Editing a nanobody against an HxlR-type transcription regulator domain

The target is an HTH hxlR-type domain-containing protein, or possibly one domain of it. HxlR-type proteins are bacterial transcription regulators that bind DNA through a winged helix-turn-helix fold. The binder is a nanobody, a single antibody domain that contacts its target mainly through three loops, CDR1, CDR2 and CDR3. Both chains are numbered sequentially from their first residue, so the nanobody numbers do not follow an antibody scheme.

Target sequence: MSVNCKSSYNCPVEATIDLIGGKYKSVILWHLMGKTLRYSELHKLVPKATDKMLAQQLRELENDGLINRKVYPVVPPKTEYSLTDFGNTLAPILDAMCDWGTVYLDEVNILPTCCKSQK
Starting nanobody: QVQLVESGGGSVQAGGSLRLSCAASGNDVSELYIGWFRQGPGKEREGVASIDAANGITYYTDSVKGRFTISQDNAKNTIYLQMNSLKPEDTAMYFCAGWRPESDFSPSSDDKAYWGRGTQVTVSS

Here is the predicted structure of the unmutated complex.
């Protein structure tokens, strides 16, 4: 069991937020479910993120053990991202977030551009 | 803002050696991949070698493996390309580039990288 615990939590939800909170982390994880993606492909799926912000959040997700960064030994190196086994355990949470968000968006008459693997 | 300045180009006979330097300055340089690319006459720009400034891992294109060595100054200001056993086909304009390791970039789509102006390497037979 590999979890990067802080020294104290008042509520278990705080631990989840420490790992997948922030502006784009859950959205990144959502798009990586069942997929291996290049950085440019991820950026197209999160177009409102600046390059600096997306790169920072990918680094944090990697450091927390939720995603793999695979580097191919060519020049320039080609980088691909995928979920780790640990990251895949978040699937029920990510599914619940999408399900809840879908109902919410329907109630407020907003059409999403993406949910559950695009298209 | 990152600036990259190449030096060390010149003319050499086949079998000779040259050492290229890339002086890097600006914010967050230590967070970048730094690498060398080259463009020969009538050819597309191609990758030669790169180094991950954070962990020192190096990458080489197949045609230069065993002949070229990329390295960095411990102060992280300068990246070197030691070019040994040079061949006429190594003749090209050599460019230094820097880009973020988390992202991919393509030599043909350079809005994701900082580029130097290049230094000429000519290898005569």
């Amino acid at each position: 069991m590999s979890v990067n615990c802080k020294s104290s939590y008042n509520c278990p939800v705080e631990a989840t937020i420490d790992l997948i909170g922030g502006k784009y982390k859950s959205v990144i994880l959502w798009h990586l479910m069942g997929k291996t993606l290049r950085y440019s492909e991820l950026h197209k799926l999160v177009p409102k993120a600046t390059d600096k912000m997306l790169a920072q959040q990918l680094r944090e997700l990697e450091n927390d053990g939720l995603i793999n960064r695979k580097v191919y030994p060519v020049v320039p190196p080609k980088t691909e991202y995928s979920l780790t086994d640990f990251g895949n355990t978040l699937a029920p949470i990510l599914d619940a977030m999408c399900d809840w968000g879908t109902v919410y968006l329907d109630e407020v008459n907003i059409l999403p551009t993406c949910c559950k693997s695009q298209k | 803002q990152v600036q990259l300045v190449e030096s060390g180009g010149g003319s050499v006979q086949a079998g000779g050696s040259l050492r290229l330097s890339c002086a890097a300055s600006g914010n967050d340089v230590s967070e970048l991949y730094i690498g060398w690319f080259r463009q020969g006459p009538g050819k597309e720009r191609e990758g030669v070698a790169s180094i991950d400034a954070a962990n020192g891992i190096t990458y080489y294109t197949d045609s230069v493996k065993g002949r070229f060595t990329i390295s960095q100054d411990n102060a992280k200001n300068t990246i070197y390309l030691q070019m040994n056993s040079l061949k006429p086909e190594d003749t090209a304009m050599y460019f230094c580039a820097g880009w973020r390791p988390e992202s991919d970039f393509s030599p043909s789509s350079d809005d994701k990288a900082y580029w130097g102006r290049g230094t000429q390497v000519t290898v005569s037979s």

The structures described here were computed, and the outcomes are predictions too, with no measured affinity behind them.

The site on the target has two characters. One part is nonpolar: Val71 on a strand and the loop residues Pro73, Val74, Val75, Pro76 and Pro77. The other is polar and mostly basic, with Arg38, Lys52, Arg59, Arg69 and Lys78, relieved by the acids Asp51 and Glu62 and by Tyr39 and Ala55 on the helices.

The starting nanobody met both. On the nonpolar side, its Tyr33 (CDR1), Tyr59 (CDR2), and Trp99, Phe105 and Pro107 (CDR3) lay against the proline-rich loop, helped by the framework residue Phe37. On the polar side, CDR3 supplied Glu102, in a salt bridge with target Arg59, Asp104, in a salt bridge with target Arg38, and Lys112, in a salt bridge with target Asp51. Tyr33 and the backbone of Pro101 hydrogen-bonded to target Arg69, and Ser103 rested on target Tyr39. This design was the first parent.

The first candidate carried P101L, S103D and F105P, all in CDR3. Together these edits are predicted to weaken binding to the target, so the parent stayed. Pro101 had offered a backbone hydrogen bond to target Arg69, Ser103 had touched target Tyr39, and Phe105 had covered target Pro76. The new side chains could not be placed with confidence. One possible reason is that S103D set a charge against the ring of Tyr39, but the three edits were not separated.

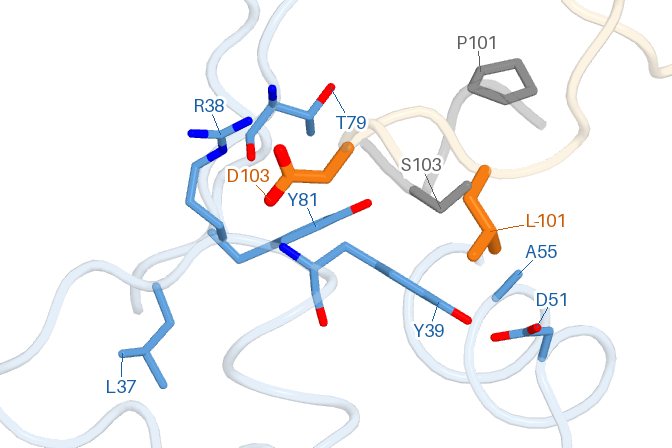
P101L and S103D, with the variant laid onto the earlier design's pose, near target residues Arg38, Tyr39, Asp51 and Thr79; old side chains are gray, new ones orange and target residues blue. Each close-up shows one of several predicted models, with close polar atoms joined by dashes; some don't hold up in repeat predictions, and the text doesn't count them.

The second candidate combined S50A in CDR2 with P101T and F105I in CDR3. Set against the parent, this variant is predicted to be a roughly equivalent binder, and the parent was kept. Ala50 made the same marginal contact with target Val75 and Pro77 as Ser50, and Thr101 kept the backbone hydrogen bond to Arg69. Ile105 lost steady contact with Pro76, and Tyr33 lost its hydrogen bond to Arg69. The contacts do not explain why these losses cost so little.

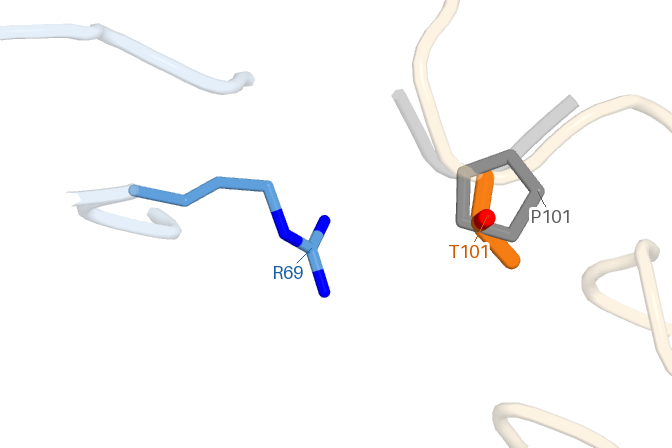
P101T beside target residue Arg69.

The third candidate paired F105S with K112D, both in CDR3. Adding them to the parent should make binding weaker, and neither was carried forward. Phe105 had rested on target Pro76, and Lys112 had formed the salt bridge with target Asp51. Neither replacement had a dependable modelled position. A likely contribution is charge: K112D put an acid where a base had faced an acid.

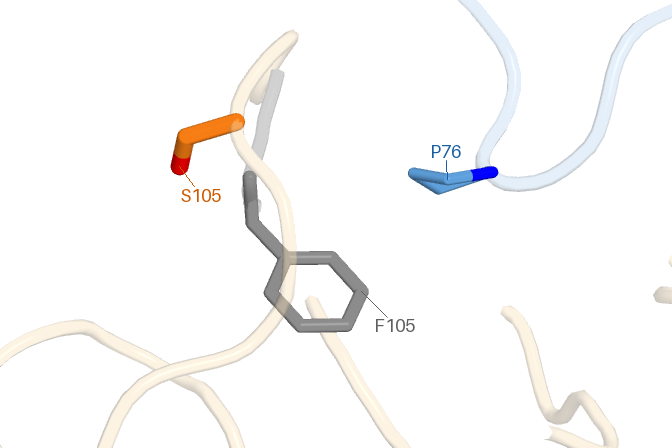
F105S beside target residue Pro76.

The fourth candidate brought together Y33R in CDR1 and S103G and D104E in CDR3. These edits are predicted to weaken binding to the target, and the parent was unchanged. Tyr33 had both touched Pro77 and hydrogen-bonded to Arg69, while Asp104 had paired with Arg38 and hydrogen-bonded to the backbone of Ser40. The new contacts were unresolved. Arg33 may have been unwelcome because it carries the same charge as Arg69.

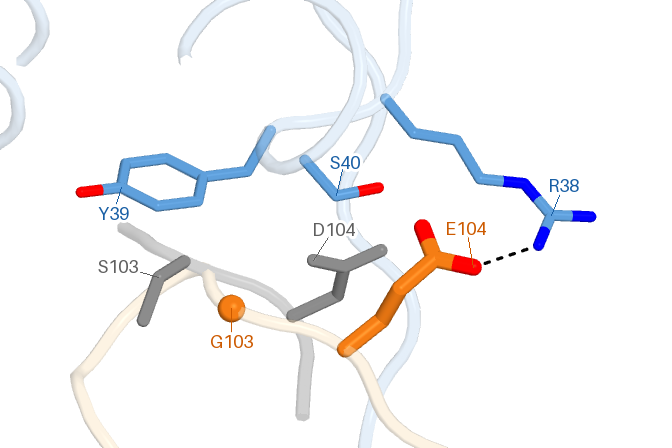
D104E and S103G near target residues Arg38, Tyr39 and Ser40.

The fifth candidate held S103G, D110S and K112L, all in CDR3. Set against the parent, this variant is predicted to bind about equally well, and the parent was retained. Asp110 had made no steady contact, but Ser103 had touched Tyr39 and Lys112 had bridged to Asp51. The replacements were not confidently placed. The result suggests that the Lys112 salt bridge added little net binding, perhaps because Leu112 can make up in nonpolar contact what it lacks in charge.

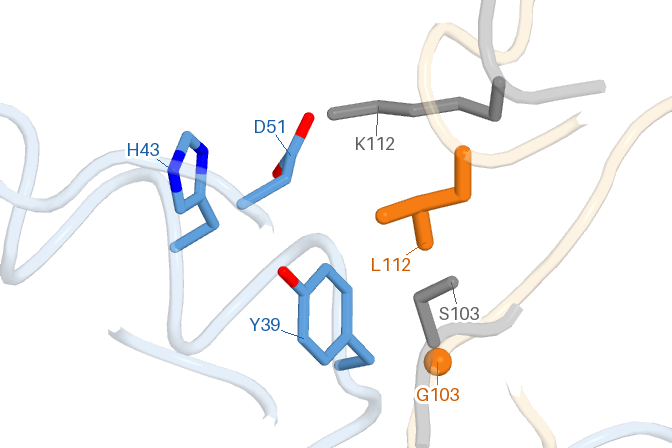
S103G and K112L near target residues Tyr39, His43 and Asp51.

The sixth candidate joined Y33I in CDR1 to S103G and D104R in CDR3. Adding these edits to the parent should make binding weaker, and they were dropped. The parent's Tyr33 touched Pro77 and hydrogen-bonded to Arg69, and its Asp104 paired with Arg38. The model gave no reliable contacts for the new residues. D104R probably hurt by placing one arginine against another, although Y33I also removed a hydroxyl and a ring.

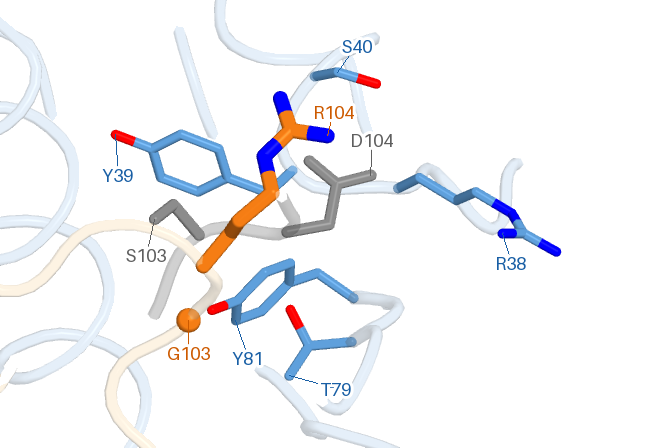
D104R and S103G near target residues Arg38, Tyr39, Ser40, Thr79 and Tyr81.

The seventh candidate carried Y59L in CDR2 with D104W and K112N in CDR3. Together they are predicted to weaken binding to the target, and the parent stood. Tyr59 had covered Val71, Pro73 and Pro77, Asp104 had bridged to Arg38, and Lys112 had bridged to Asp51. Where the new side chains settled is uncertain. Tryptophan has no negative charge to offer Arg38, which may be part of the cause.

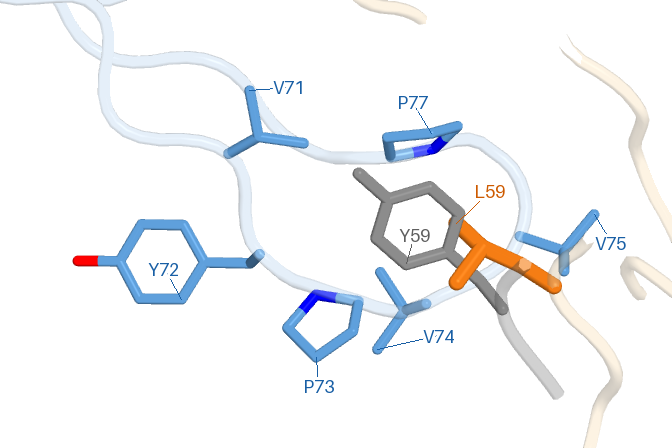
Y59L near target residues Val71, Pro73, Val74, Val75 and Pro77.

The eighth candidate paired Y59K in CDR2 with S103R in CDR3. Set against the parent, this variant is predicted to be a weaker binder, and the parent remained. Tyr59 had lain across Val71, Pro73 and Pro77, and Ser103 against Tyr39. The replacements lacked a trustworthy placement. A charged lysine plausibly suits that nonpolar patch less well than an aromatic ring.

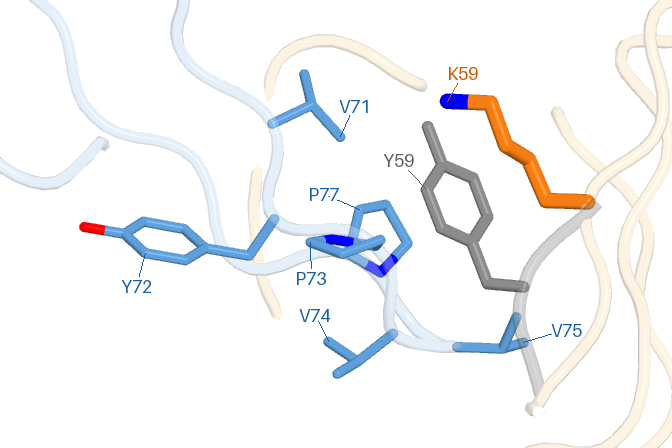
Y59K near target residues Val71, Pro73, Val74, Val75 and Pro77.

The ninth candidate combined Y33Q in CDR1 with W99L and E102R in CDR3. Adding these edits to the parent should make binding weaker, and the parent was kept. Trp99 had covered Pro76 and Pro77, while Glu102 had touched Ala55, bridged to Arg59 and made a backbone hydrogen bond to Tyr81. None of the new contacts was clear. E102R reversed the charge facing Arg59, a probable source of repulsion.

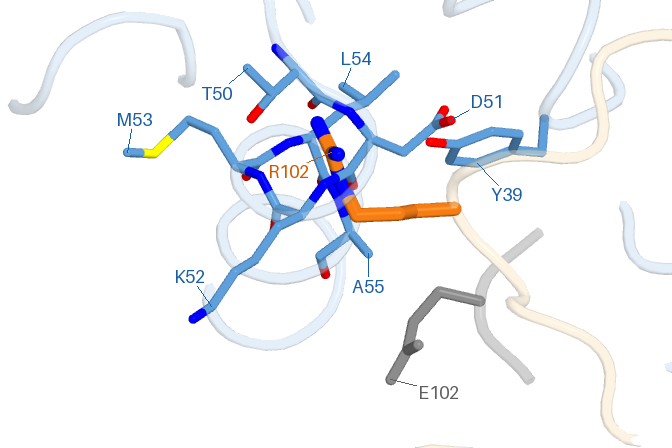
E102R, with the variant laid onto the earlier design's pose, near target residues Tyr39, Asp51, Lys52 and Ala55.

The tenth candidate held S103I, S106D and K112G, all in CDR3. These edits are predicted to strengthen binding to the target by a large margin, and all three passed into a new parent. Ile103 stayed on Tyr39, where its larger nonpolar side chain may cover more than serine did. Residue 106 had no steady target contact before or after, and Gly112 only grazed Asp51 in place of the salt bridge. Tyr33 also lost its hydrogen bond to Arg69, and Tyr59 its contact with Val71, so the contacts do not account for the size of the gain.

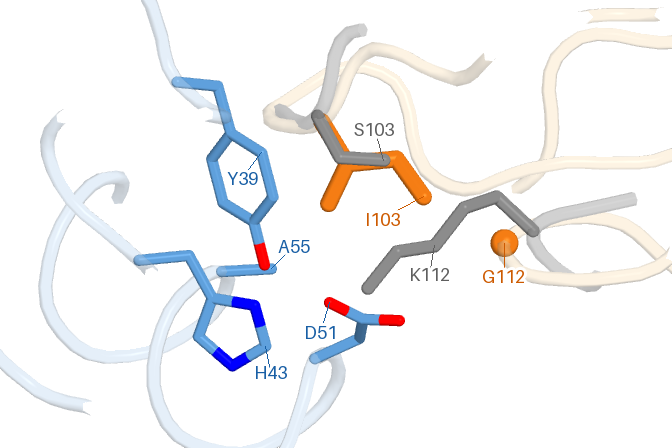
S103I and K112G near target residues Tyr39, His43, Asp51 and Ala55.

The eleventh candidate added P101H and D104R, both in CDR3, to this new parent. Set against it, the variant is predicted to be a far weaker binder, and the parent did not change. Pro101 had given its backbone hydrogen bond to Arg69, and Asp104 its salt bridge to Arg38. The altered contacts could not be read with confidence. Arg104 would again bring like charge to Arg38, a plausible cause, though P101H came with it.

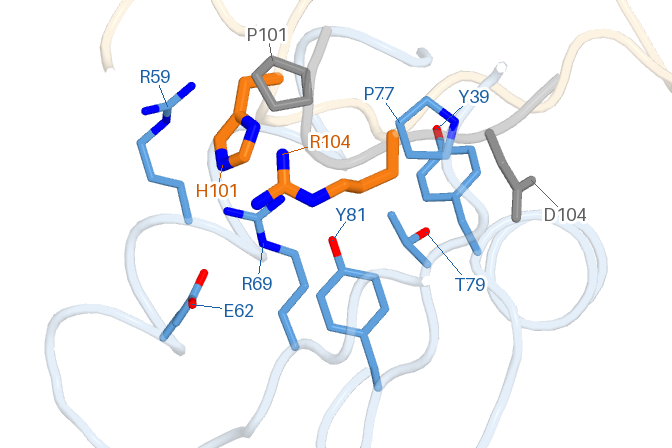
D104R and P101H, with the variant laid onto the earlier design's pose, near target residues Tyr39, Arg59, Arg69 and Thr79.

The twelfth candidate brought in Y33W (CDR1), Y59W (CDR2) and I103V (CDR3). Adding them to the parent should make binding much weaker, and none was kept. Trp33 moved from Pro77 to Val71, Trp59 held Pro73 but lost Pro77, and Val103 still touched Tyr39. Tryptophan's greater bulk may fit poorly at the two tyrosine positions, although the valine edit is not cleared of blame.

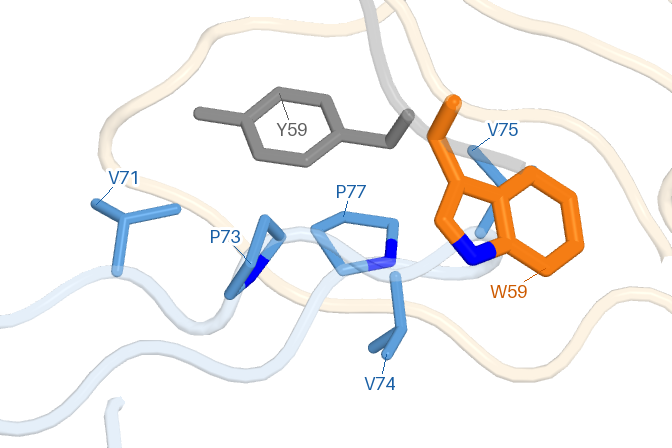
Y59W near target residues Val71, Pro73, Val74, Val75 and Pro77.

The thirteenth candidate paired F105L with G112N, both in CDR3. Together they are predicted to strengthen binding to the target, and both were carried into the next parent. Leu105 kept Phe105's contact with Pro76. Asn112 hydrogen-bonded to Asp51 and rested on it, where Gly112 had barely reached; a polar side chain suits an acid, which may explain part of the gain. Elsewhere, Glu31 in CDR1 gained a salt bridge and a backbone hydrogen bond to Arg59, Tyr59 regained Val71, and Trp99 lost Pro77.

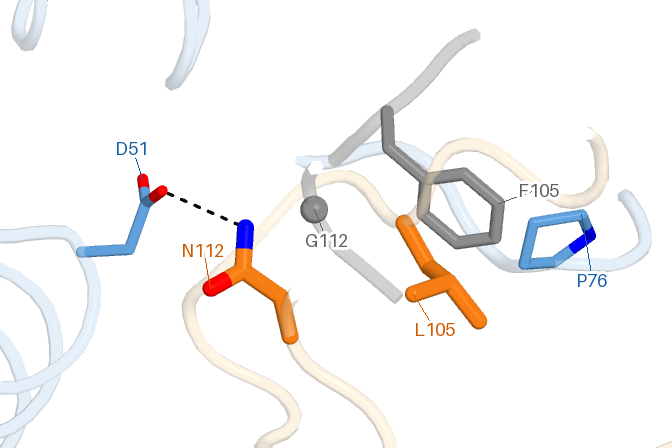
F105L and G112N near target residues Asp51 and Pro76.

The fourteenth candidate carried Y33D (CDR1), Y59F (CDR2) and D104Y (CDR3). Set against the parent, this variant is predicted to be a far weaker binder, and the parent held. In that parent, Asp104 bridged to Arg38, touched Tyr39 and hydrogen-bonded to both the side chain and the backbone of Thr79. The new arrangement was not resolved. Tyrosine lacks the negative charge that Arg38 had met, a likely factor, but the share of each edit is unknown.

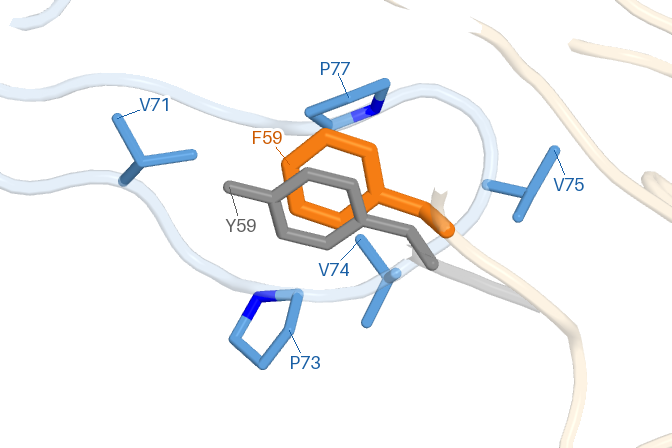
Y59F near target residues Val71, Pro73, Val74, Val75 and Pro77.

The fifteenth candidate combined V29I and E31D in CDR1 with R100L in CDR3. Adding these edits to the parent should make binding tighter, and all three were carried forward. Residue 29 had no steady contact in either form, and Asp31 kept all of Glu31's contacts with Arg59. Leu100 kept the contact with Ala55 but gave up Arg100's hydrogen bond to Gln56. It also removed a positive charge from beside Arg59, which may be where the benefit lay.

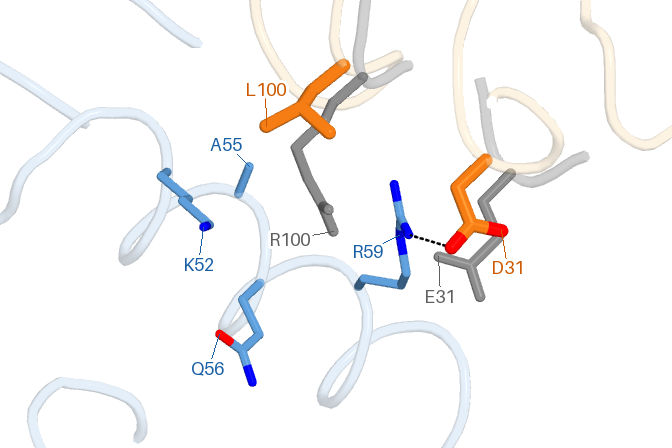
R100L and E31D near target residues Lys52, Ala55, Gln56 and Arg59.

The sixteenth candidate joined Y33F in CDR1 to L100F and L105P in CDR3. These edits are predicted to weaken binding to the target greatly, and the parent was retained. All three new residues kept their predecessors' contacts, with Pro77, Ala55 and Pro76 respectively, and Phe100 added Lys52. The losses were elsewhere: Asp31 gave up its salt bridge and backbone hydrogen bond to Arg59, and Pro107 left Pro76. Losing that charge pairing probably mattered, but no single edit can be held responsible.

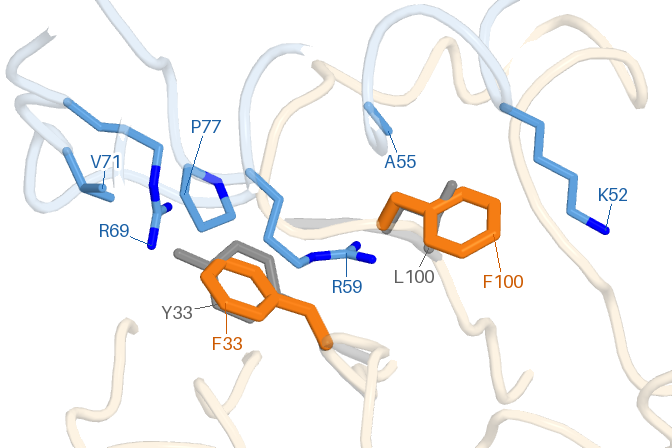
L100F and Y33F near target residues Lys52, Ala55, Arg59, Val71 and Pro77.

The seventeenth candidate paired S50G in CDR2 with E102H in CDR3. Set against the parent, this variant is predicted to be a far weaker binder, and the parent stayed in place. Ser50 had made only marginal contact, whereas Glu102 touched Ala55, Leu58 and Arg59, bridged to Arg59 and made a backbone hydrogen bond to Tyr81, despite lying near the like-charged Glu62. The new contacts were uncertain. Histidine cannot supply glutamate's negative charge to Arg59, a probable reason.

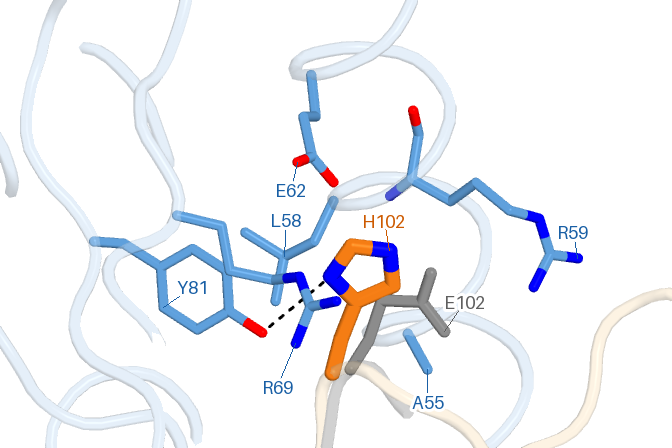
E102H near target residues Ala55, Leu58, Arg59, Glu62 and Tyr81.

The eighteenth candidate held I103L, D104N and L105Y, all in CDR3. Adding them to the parent should make binding much weaker, and the parent was again unchanged. Ile103 had rested on Tyr39, Asp104 had bridged to Arg38 and hydrogen-bonded to Thr79, and Leu105 had covered Pro76. The replacements had no settled position in the model. Asparagine is close to aspartate in size but uncharged, so the lost pairing with Arg38 may have contributed.

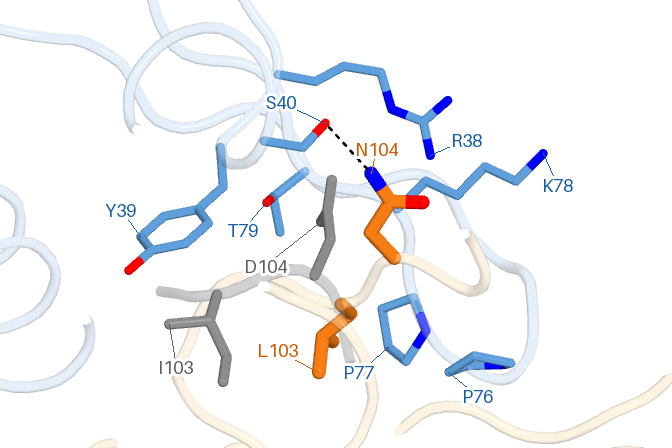
D104N and I103L near target residues Arg38, Tyr39, Ser40, Lys78 and Thr79.

The best design overall was therefore the parent formed at the fifteenth candidate. It differs from the start by V29I, E31D, R100L, S103I, F105L, S106D and K112N, and is predicted to bind far more strongly.

Final nanobody: QVQLVESGGGSVQAGGSLRLSCAASGNDISDLYIGWFRQGPGKEREGVASIDAANGITYYTDSVKGRFTISQDNAKNTIYLQMNSLKPEDTAMYFCAGWLPEIDLDPSSDDNAYWGRGTQVTVSS

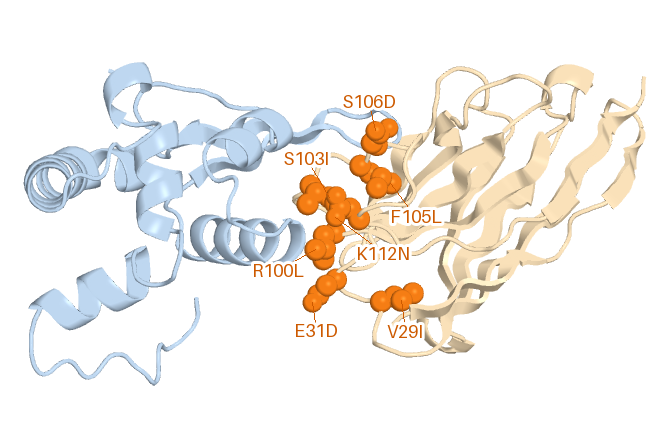
The whole final complex, with the target pale blue, the binder pale orange and the side chains that differ from the start shown as orange spheres.

The predictions favor a binder that answers each part of this site in kind. Facing the target's arginines, they favor acids: Asp104 for Arg38, and Glu102 with Asp31 for Arg59. Every candidate that altered residue 104 or 102 was predicted to be weaker, even with the charge-preserving D104E, though always alongside other edits. Positive charge at these positions is best avoided, and leucine at residue 100 is favored over arginine or phenylalanine.

Against the proline-rich loop and Val71, the predictions favor keeping Tyr33, Tyr59 and Trp99. No replacement tried at these positions appeared in an improved candidate, but none was tested alone. At residue 105, leucine did best against Pro76, while serine, proline and tyrosine appeared only in weaker candidates. At residue 103, isoleucine on Tyr39 is favored; glycine, charged residues, and the close relatives valine and leucine never accompanied a gain.

Residue 112 is more forgiving. Its original salt bridge with Asp51 proved dispensable, and asparagine served well in the improved background, although it had also appeared in a weaker candidate; an acid there looks unwise. At residue 101, the backbone hydrogen bond to Arg69 survived a change to threonine, so the proline itself may not be essential.